The target was a PEP-CTERM protein-sorting domain-containing protein from Massilia.

Target sequence: MRTQYPLSLKPLCLAVLLCAAGAARADIHVYTNAADFMSAVSAPGIDTYDDLRVQQYGDTLLRNAGSYDYQAYSYGALWGAGGPGDYWLSNNTQADTIVFSNFSGGVSAFGGQFFASDIAGQFLPSGSLTLTASDGDTLSYALDGATETSFLGFVSTSALESVTLQANGSYWPTANNVMLAVPEPATYGMLLAGLGLFGLAARRRR

Starting nanobody, numbered sequentially along the chain: DVQLQASGGGSVQAGGSLRLSCVASQNIDSFPQMGWYRQVPGSQRERVALIIGSIPYSAGSVEGRFTISRDNAKNSIYLQMNNLKPEDSAVYYCRALTDYSYWGQGTQVTVSS

This is the structural model for those sequences.
């Protein structure tokens, strides 16, 4: 009886939808270099997590990065990681995500350093992590071979709704020096110009 | 291996200024992160300034008074310390974080009231 079903109608339909969604995808630009990210933004604020310790903080922390506000969330609880002189944000459960959300109005750029930590909250080399940014559309990026300074940044032409951080192995997702910003006016104009070209193409197809 | 040499410490009256220097033994153009830390005996080391790429950050306790800067041509970072207070007295260390953490030897800063 199961051999009478088309073998993968659902996977085929999903693949077609994902391809279509990918083709209409968002105006989120990814930066893997901190200098390039900083050139694309204005008035960056940093959350260094210097106030954290290696301890549990419950599932929610209300944070700031300079003058910008945000929320960090992880279902099984957040934890501090690192050590004296350089503390980080992590979580209790390897498989849970860390969700960055509830950004101050006008925030459209999110960056930081992302890597893996071990059960003692210490750096674990060569971790693989996936970050997913959302501004109404989503973009995922896999950061492989992470070091303590592995940088990833997202710049959107609209307000960011969230960024999620997930470890892809048996280790803890860890964030440091999270940066929030607005786009540099000239870069924002370039991103809007790119959006305008895609938007014109999308409108012409409607 | 990266060798870091911190210098520029000394004694100064409250309200005064000092500039610390940290010279690396090799090119720092590609170093992703460097910083300044301080330590008072019996306390944990505290980060007072951080530079990621070319973007400086000062800790809240020294915000507006301390500024980190980077000169790749001289393989150096600096800490400009203004309006010094007695509680700023400490041994100051520079750090380079690449795929490994490298520390300079300390330089003593003493601020008298």

All structures and binding outcomes here came from computational prediction, and none was measured.

## Round 1

The variant carrying Y57N, R95G and L97T was predicted to bind much worse than the starting design. In the binder, CDR2 Tyr57 had packed against target Ile46 and Thr48, while in CDR3, Arg95 had formed a salt bridge with Asp86 and Leu97 had rested on Glu148 and Thr149. All three side chains shrank, and no reliable pose remained to show which loss mattered.

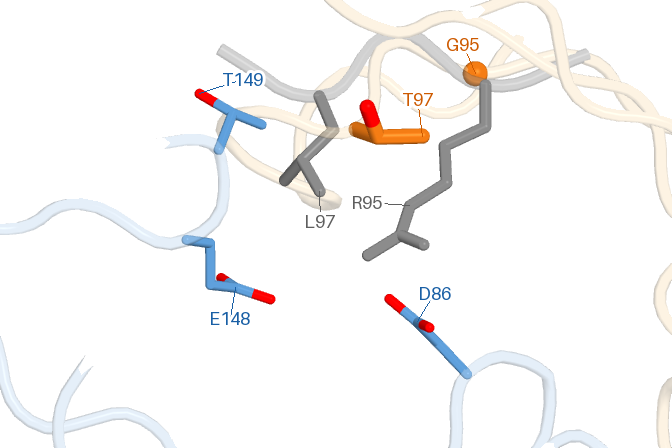
L97T and R95G near target Asp86, Glu148 and Thr149, with the variant laid onto the earlier pose, old side chains in gray, new ones in orange and target residues in blue. Dashes in these pictures mark polar contacts in a single prediction; a bond that most other predictions lack is treated as absent in the text.

## Round 2

The modeling suggested that L50F with Y57R greatly loosened binding. Binder Leu50, in CDR2, had only grazed target Thr48 and Asn177. The variant could not be placed with confidence, possibly because phenylalanine crowded that spot or because arginine covered Ile46 less well than tyrosine.

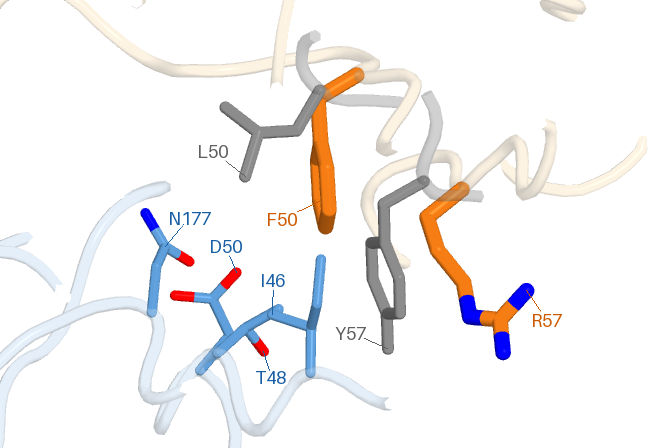
L50F and Y57R beside target Ile46, Thr48, Asp50 and Asn177.

## Round 3

There was reason to expect far weaker binding from I55G with L97F. Glycine removed the CDR2 side chain that had packed on target Met38, and phenylalanine added bulk beside the polar Glu148 and Thr149. Either might explain the uncertain pose, and the starting sequence remained the working design.

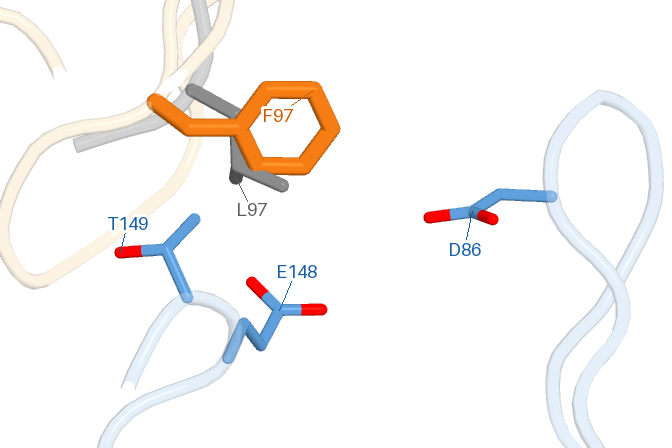
L97F near target Asp86, Glu148 and Thr149.

## Round 4

With I55F and L97A applied, predicted binding went up, and this became the working design. Where binder Ile55 had reached only Met38 on a target helix, Phe55 also covered Pro44, Ile46 and Met179, a nonpolar patch suited to a broad ring. Ala97 kept just a light touch on Thr149, while binder Gln33 gained packing there and Arg95 gained a salt bridge to Glu148. The smaller residue may have made room for them, but neither substitution was tested alone.

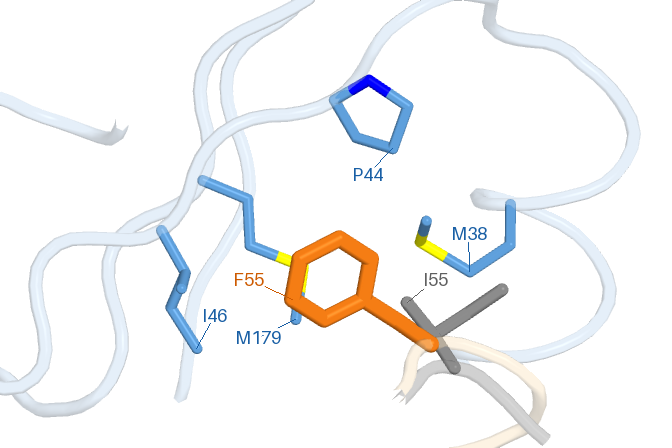
I55F among target Met38, Pro44, Ile46 and Met179.

## Round 5

The R95K variant was predicted to bind about as well as the working design and was not kept. Binder Arg95 had paired with target Glu148, whereas the shorter Lys95 made no persistent contact. That salt bridge therefore seemed dispensable, at least while the positive charge remained.

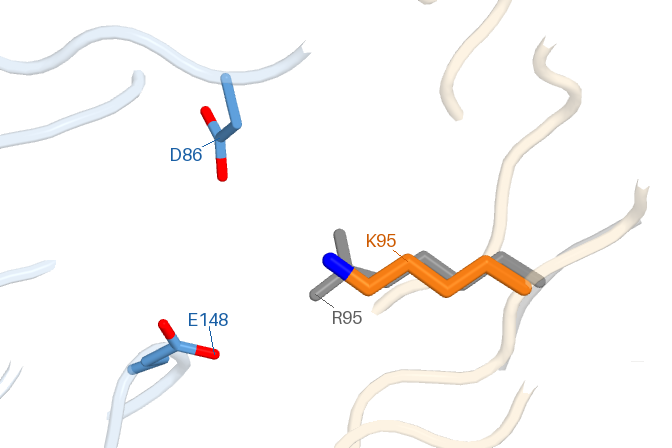
R95K near target Asp86 and Glu148.

## Round 6

Modeling indicated that L50I, R95F and S101Y together loosened binding sharply. Binder Leu50 had brushed target Ile46 and Asn177, and CDR3 Ser101 had brushed Glu148. The variant had no dependable pose. Trading the charge of Arg95 for a ring, and adding another ring nearby, plausibly suited this acidic area poorly.

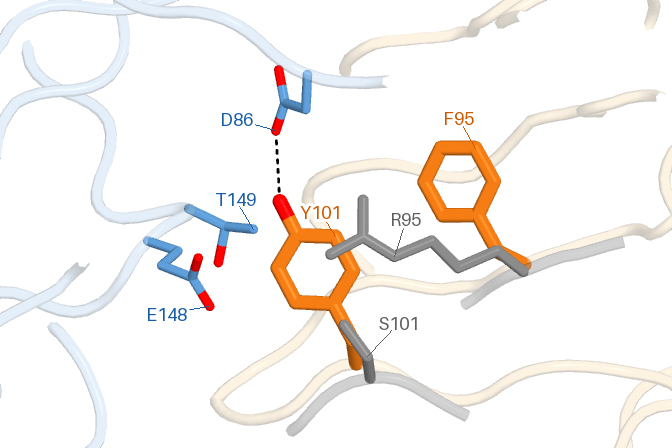
S101Y and R95F near target Asp86, Glu148 and Thr149.

## Round 7

Q33N, I52F and D99N were expected to make binding much weaker. The binder's CDR1 Gln33 had hydrogen-bonded to target Gln113 and packed on Thr149, CDR2 Ile52 had lain against Asn177 and Met179, and CDR3 Asp99 had skimmed Thr147. Asparagine may have been too short at 33, or phenylalanine too large at 52, but the pose was too uncertain to tell.

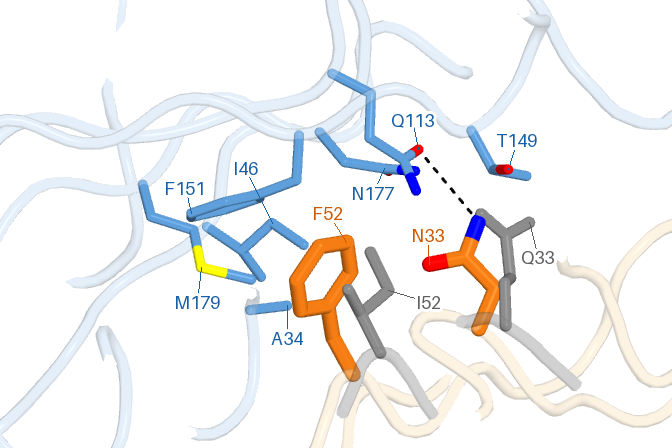
I52F and Q33N with target Gln113, Thr149, Asn177 and Met179.

## Round 8

When Q33R alone was applied, predicted binding fell steeply and no credible pose emerged. Binder Gln33 had offered target Gln113 a neutral amide that could both donate and accept hydrogen bonds. Arginine is longer, charged and only a donor, so it probably fitted poorly between Gln113 and Thr149.

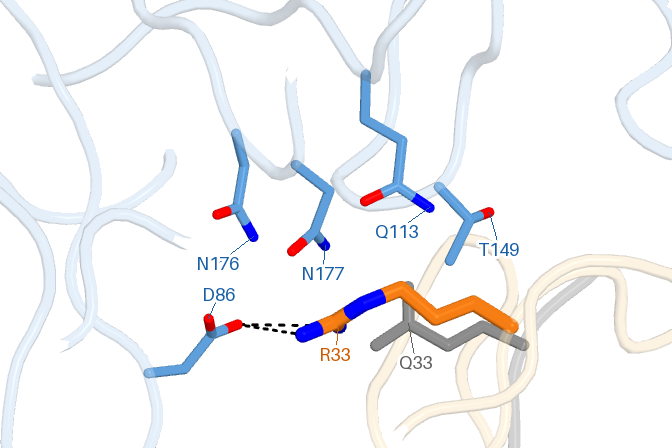
Q33R near target Gln113, Thr149 and Asn177.

## Round 9

The P56T variant was predicted to bind better and became the working design. Neither proline nor threonine at this CDR2 position made lasting contact with the target. The gains lay in the binder's framework, where Gln44 hydrogen-bonded to target Tyr87 and the Arg45 backbone bonded to that of Gly85. Removing proline's constraint may have let the binder settle differently, although the contacts did not show how.

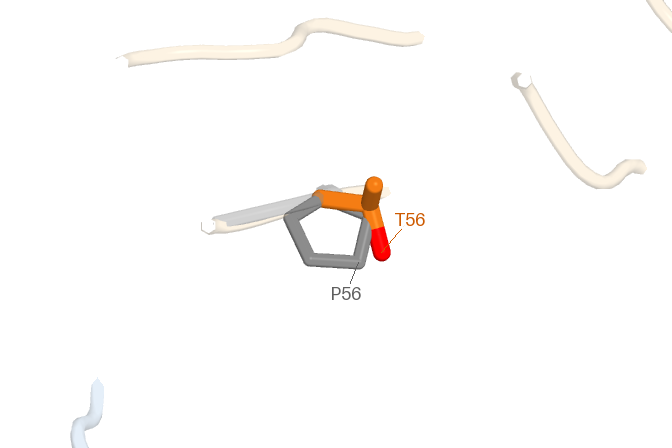
P56T, with no target residue close enough to be drawn.

## Round 10

The modeled complex suggested that S101Y loosened binding relative to the working design. Binder Tyr101 packed on target Glu148 and Thr149, where serine had only grazed Glu148. However, Arg95 lost its salt bridge to Glu148, Ile52 lost its packing on Asn177, and Phe55 came off Met179. The ring apparently gained local contact by disturbing the wider fit.

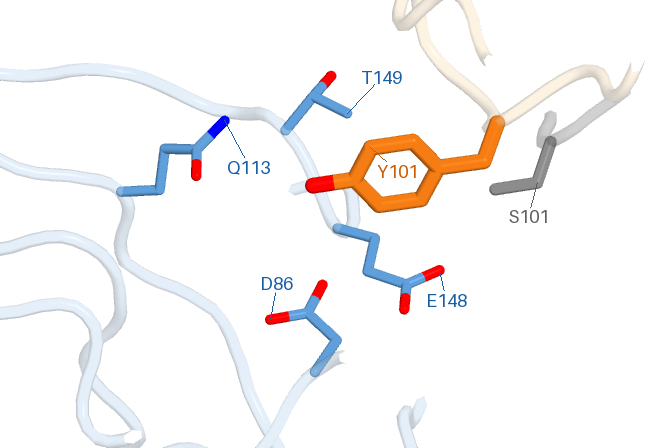
S101Y with target Asp86, Gln113, Glu148 and Thr149.

## Round 11

There was reason to expect much weaker binding from I52L, S54G and F55P, all in CDR2. Binder Ser54 had scarcely met target Met38, but Ile52 and Phe55 had covered the surface around Met179. Proline could hardly replace the aromatic ring, and together with glycine it may have reshaped the loop. No trustworthy pose was found.

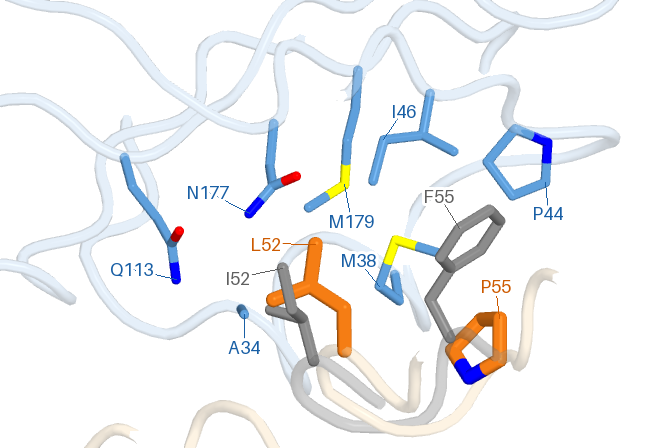
I52L and F55P near target Met38, Pro44, Ile46, Asn177 and Met179.

## Round 12

With P32Y and Y57R applied, predicted binding dropped a long way, and the pose shifted. In CDR1, binder Pro32 had rested on target Thr149, whereas Tyr32 packed on Ala34, Met38, Gln113, Phe151 and Met179 and hydrogen-bonded to the Asn177 backbone. Arg57 exchanged packing on Ile46 and Thr48 for a hydrogen bond to Thr48.

Binder Gln33 switched from Gln113 to Asn177, and the framework hydrogen bonds from round 9 disappeared. The new contacts, including Arg47 on target Gly85 and Ile52 on Ile46, apparently did not make up for those lost.

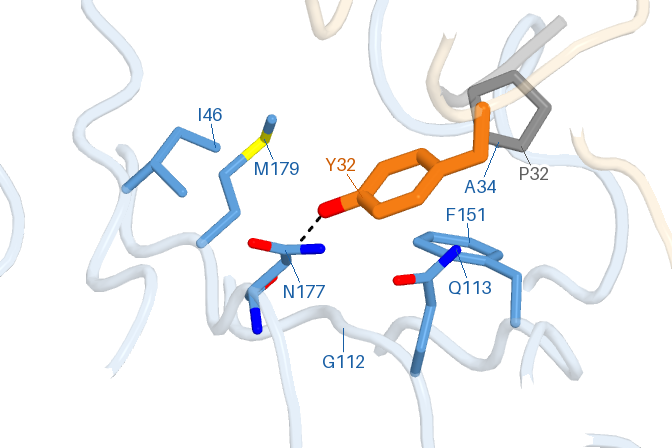
P32Y near target Ala34, Gln113, Phe151, Asn177 and Met179, with the old binder laid onto the new pose.

## Round 13

The variant with Q33S, S54R and S58Y was predicted to bind far worse, and its placement was unresolved. Serine was probably too short to preserve the bond from binder Gln33 to target Gln113. The other substitutions added bulk to CDR2, where Ser54 had brushed Met38 and Ser58 had made no stable contact, so they may also have contributed.

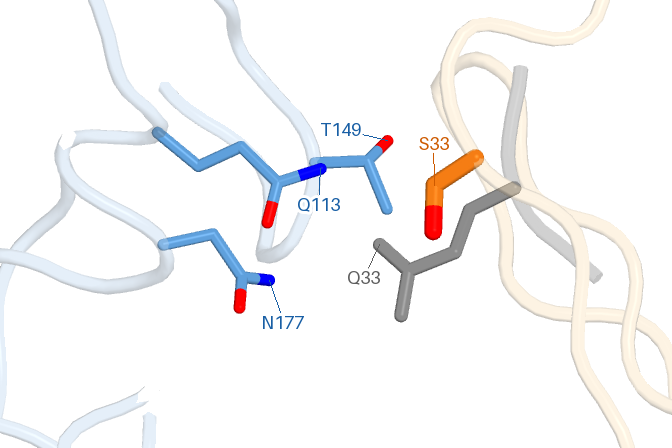
Q33S near target Gln113, Thr149 and Asn177.

## Round 14

Modeling suggested that P32V, L50F and Y57R loosened binding severely, leaving no convincing pose. Binder Pro32 had packed on target Thr149, Leu50 had grazed Ile46 and Asn177, and Tyr57 had covered Ile46 and Thr48. As in rounds 1, 2 and 12, replacing Tyr57 accompanied a large loss, which implicated its ring without isolating it.

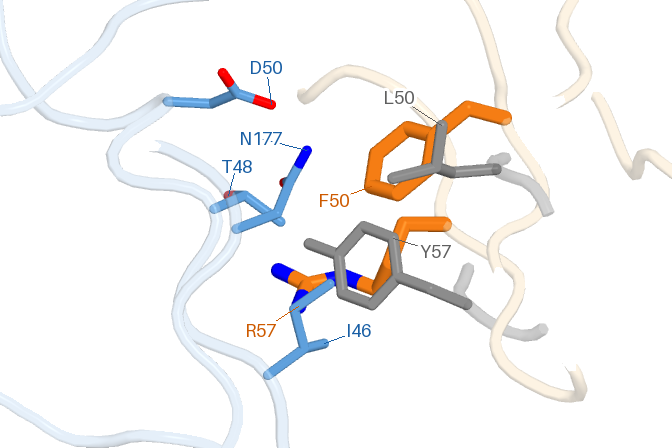
L50F and Y57R with target Ile46, Thr48, Asp50 and Asn177.

## Round 15

M34L with F55Y was expected to make binding neither stronger nor weaker, and the working design stayed as it was. Binder residue 34, in CDR1, had no consistent target contact in either form. Tyr55 covered target Met38, Pro44, Ile46 and Met179 just as Phe55 had, suggesting that the ring mattered and the hydroxyl added little.

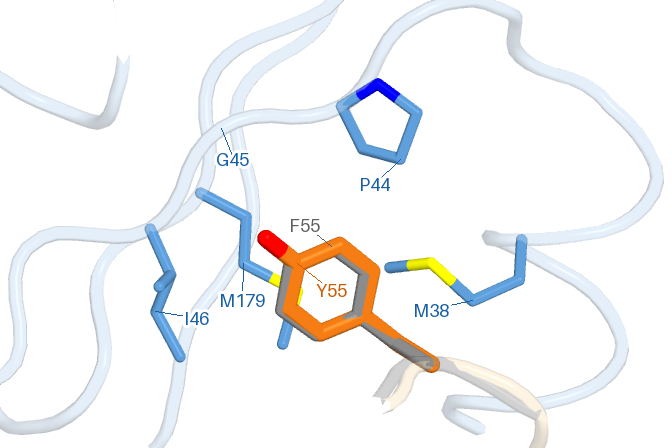
F55Y against target Met38, Pro44, Ile46 and Met179.

## Round 16

When P32G, M34L and S54D were applied, predicted binding rose, and all three were kept. Binder Gly32 gave up proline's packing on target Thr149 and made a backbone hydrogen bond to Gln113, perhaps helped by glycine's flexibility. Leu34 still made no regular contact, and Asp54 lightly touched Ala35 where serine had brushed Met38. The new bond was a plausible cause, but the credit could not be divided.

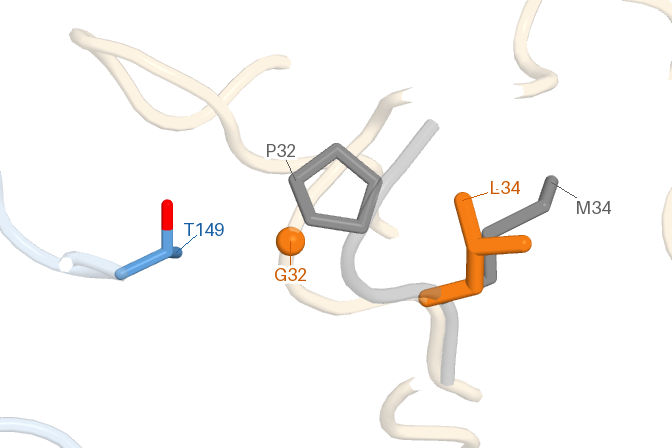
P32G and M34L near target Thr149.

## The resulting design

The round 16 variant was the best overall, with a confidently modeled interface and far better predicted binding than the start. It carried P32G, M34L, S54D, I55F, P56T and L97A.

Final sequence: DVQLQASGGGSVQAGGSLRLSCVASQNIDSFGQLGWYRQVPGSQRERVALIIGDFTYSAGSVEGRFTISRDNAKNSIYLQMNNLKPEDSAVYYCRAATDYSYWGQGTQVTVSS

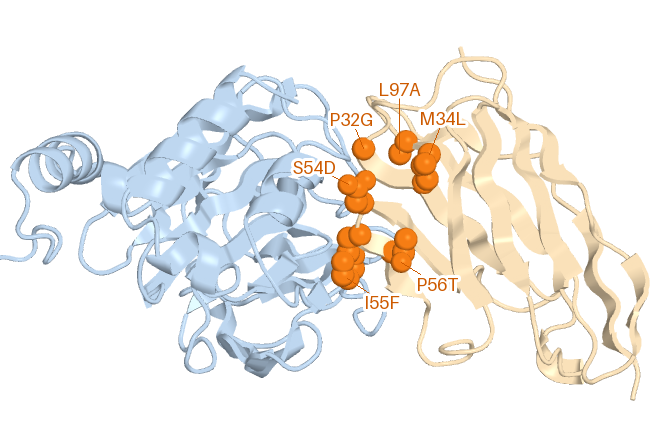
The whole final complex, with the target in pale blue, the binder in pale orange and side chains that differ from the start as orange spheres.

## What the target wants from a binder

The predictions favored nonpolar cover from CDR2: phenylalanine or tyrosine at binder position 55 over target Met38, Pro44 and Ile46, Tyr57 on Ile46 and Thr48, and Ile52 on Asn177 and Met179. In CDR1, they favored hydrogen bonds to target Gln113 from the Gln33 side chain and the Gly32 backbone.

The target's acidic loops were met by positive charge, with binder Arg47 pairing with Asp50 and Asp86, and Arg95 with Asp86 and Glu148, although lysine served about as well at 95. Framework residues Tyr37, Gln44 and Arg45 held the target's Pro84 to Tyr87 stretch, and threonine was preferred to proline at binder position 56. CDR3 did best with small residues at 97 and 101, while the Thr98 backbone bonded to target Thr149 and Asp99 packed on Thr147.

The clearest things to avoid were arginine at 33 and tyrosine at 101, each unfavorable in the predictions on its own. Replacing Tyr57, shortening Gln33, putting glycine or proline at 55, and adding rings at 32, 50, 52, 95 or 97 also fared badly, though only ever alongside other substitutions.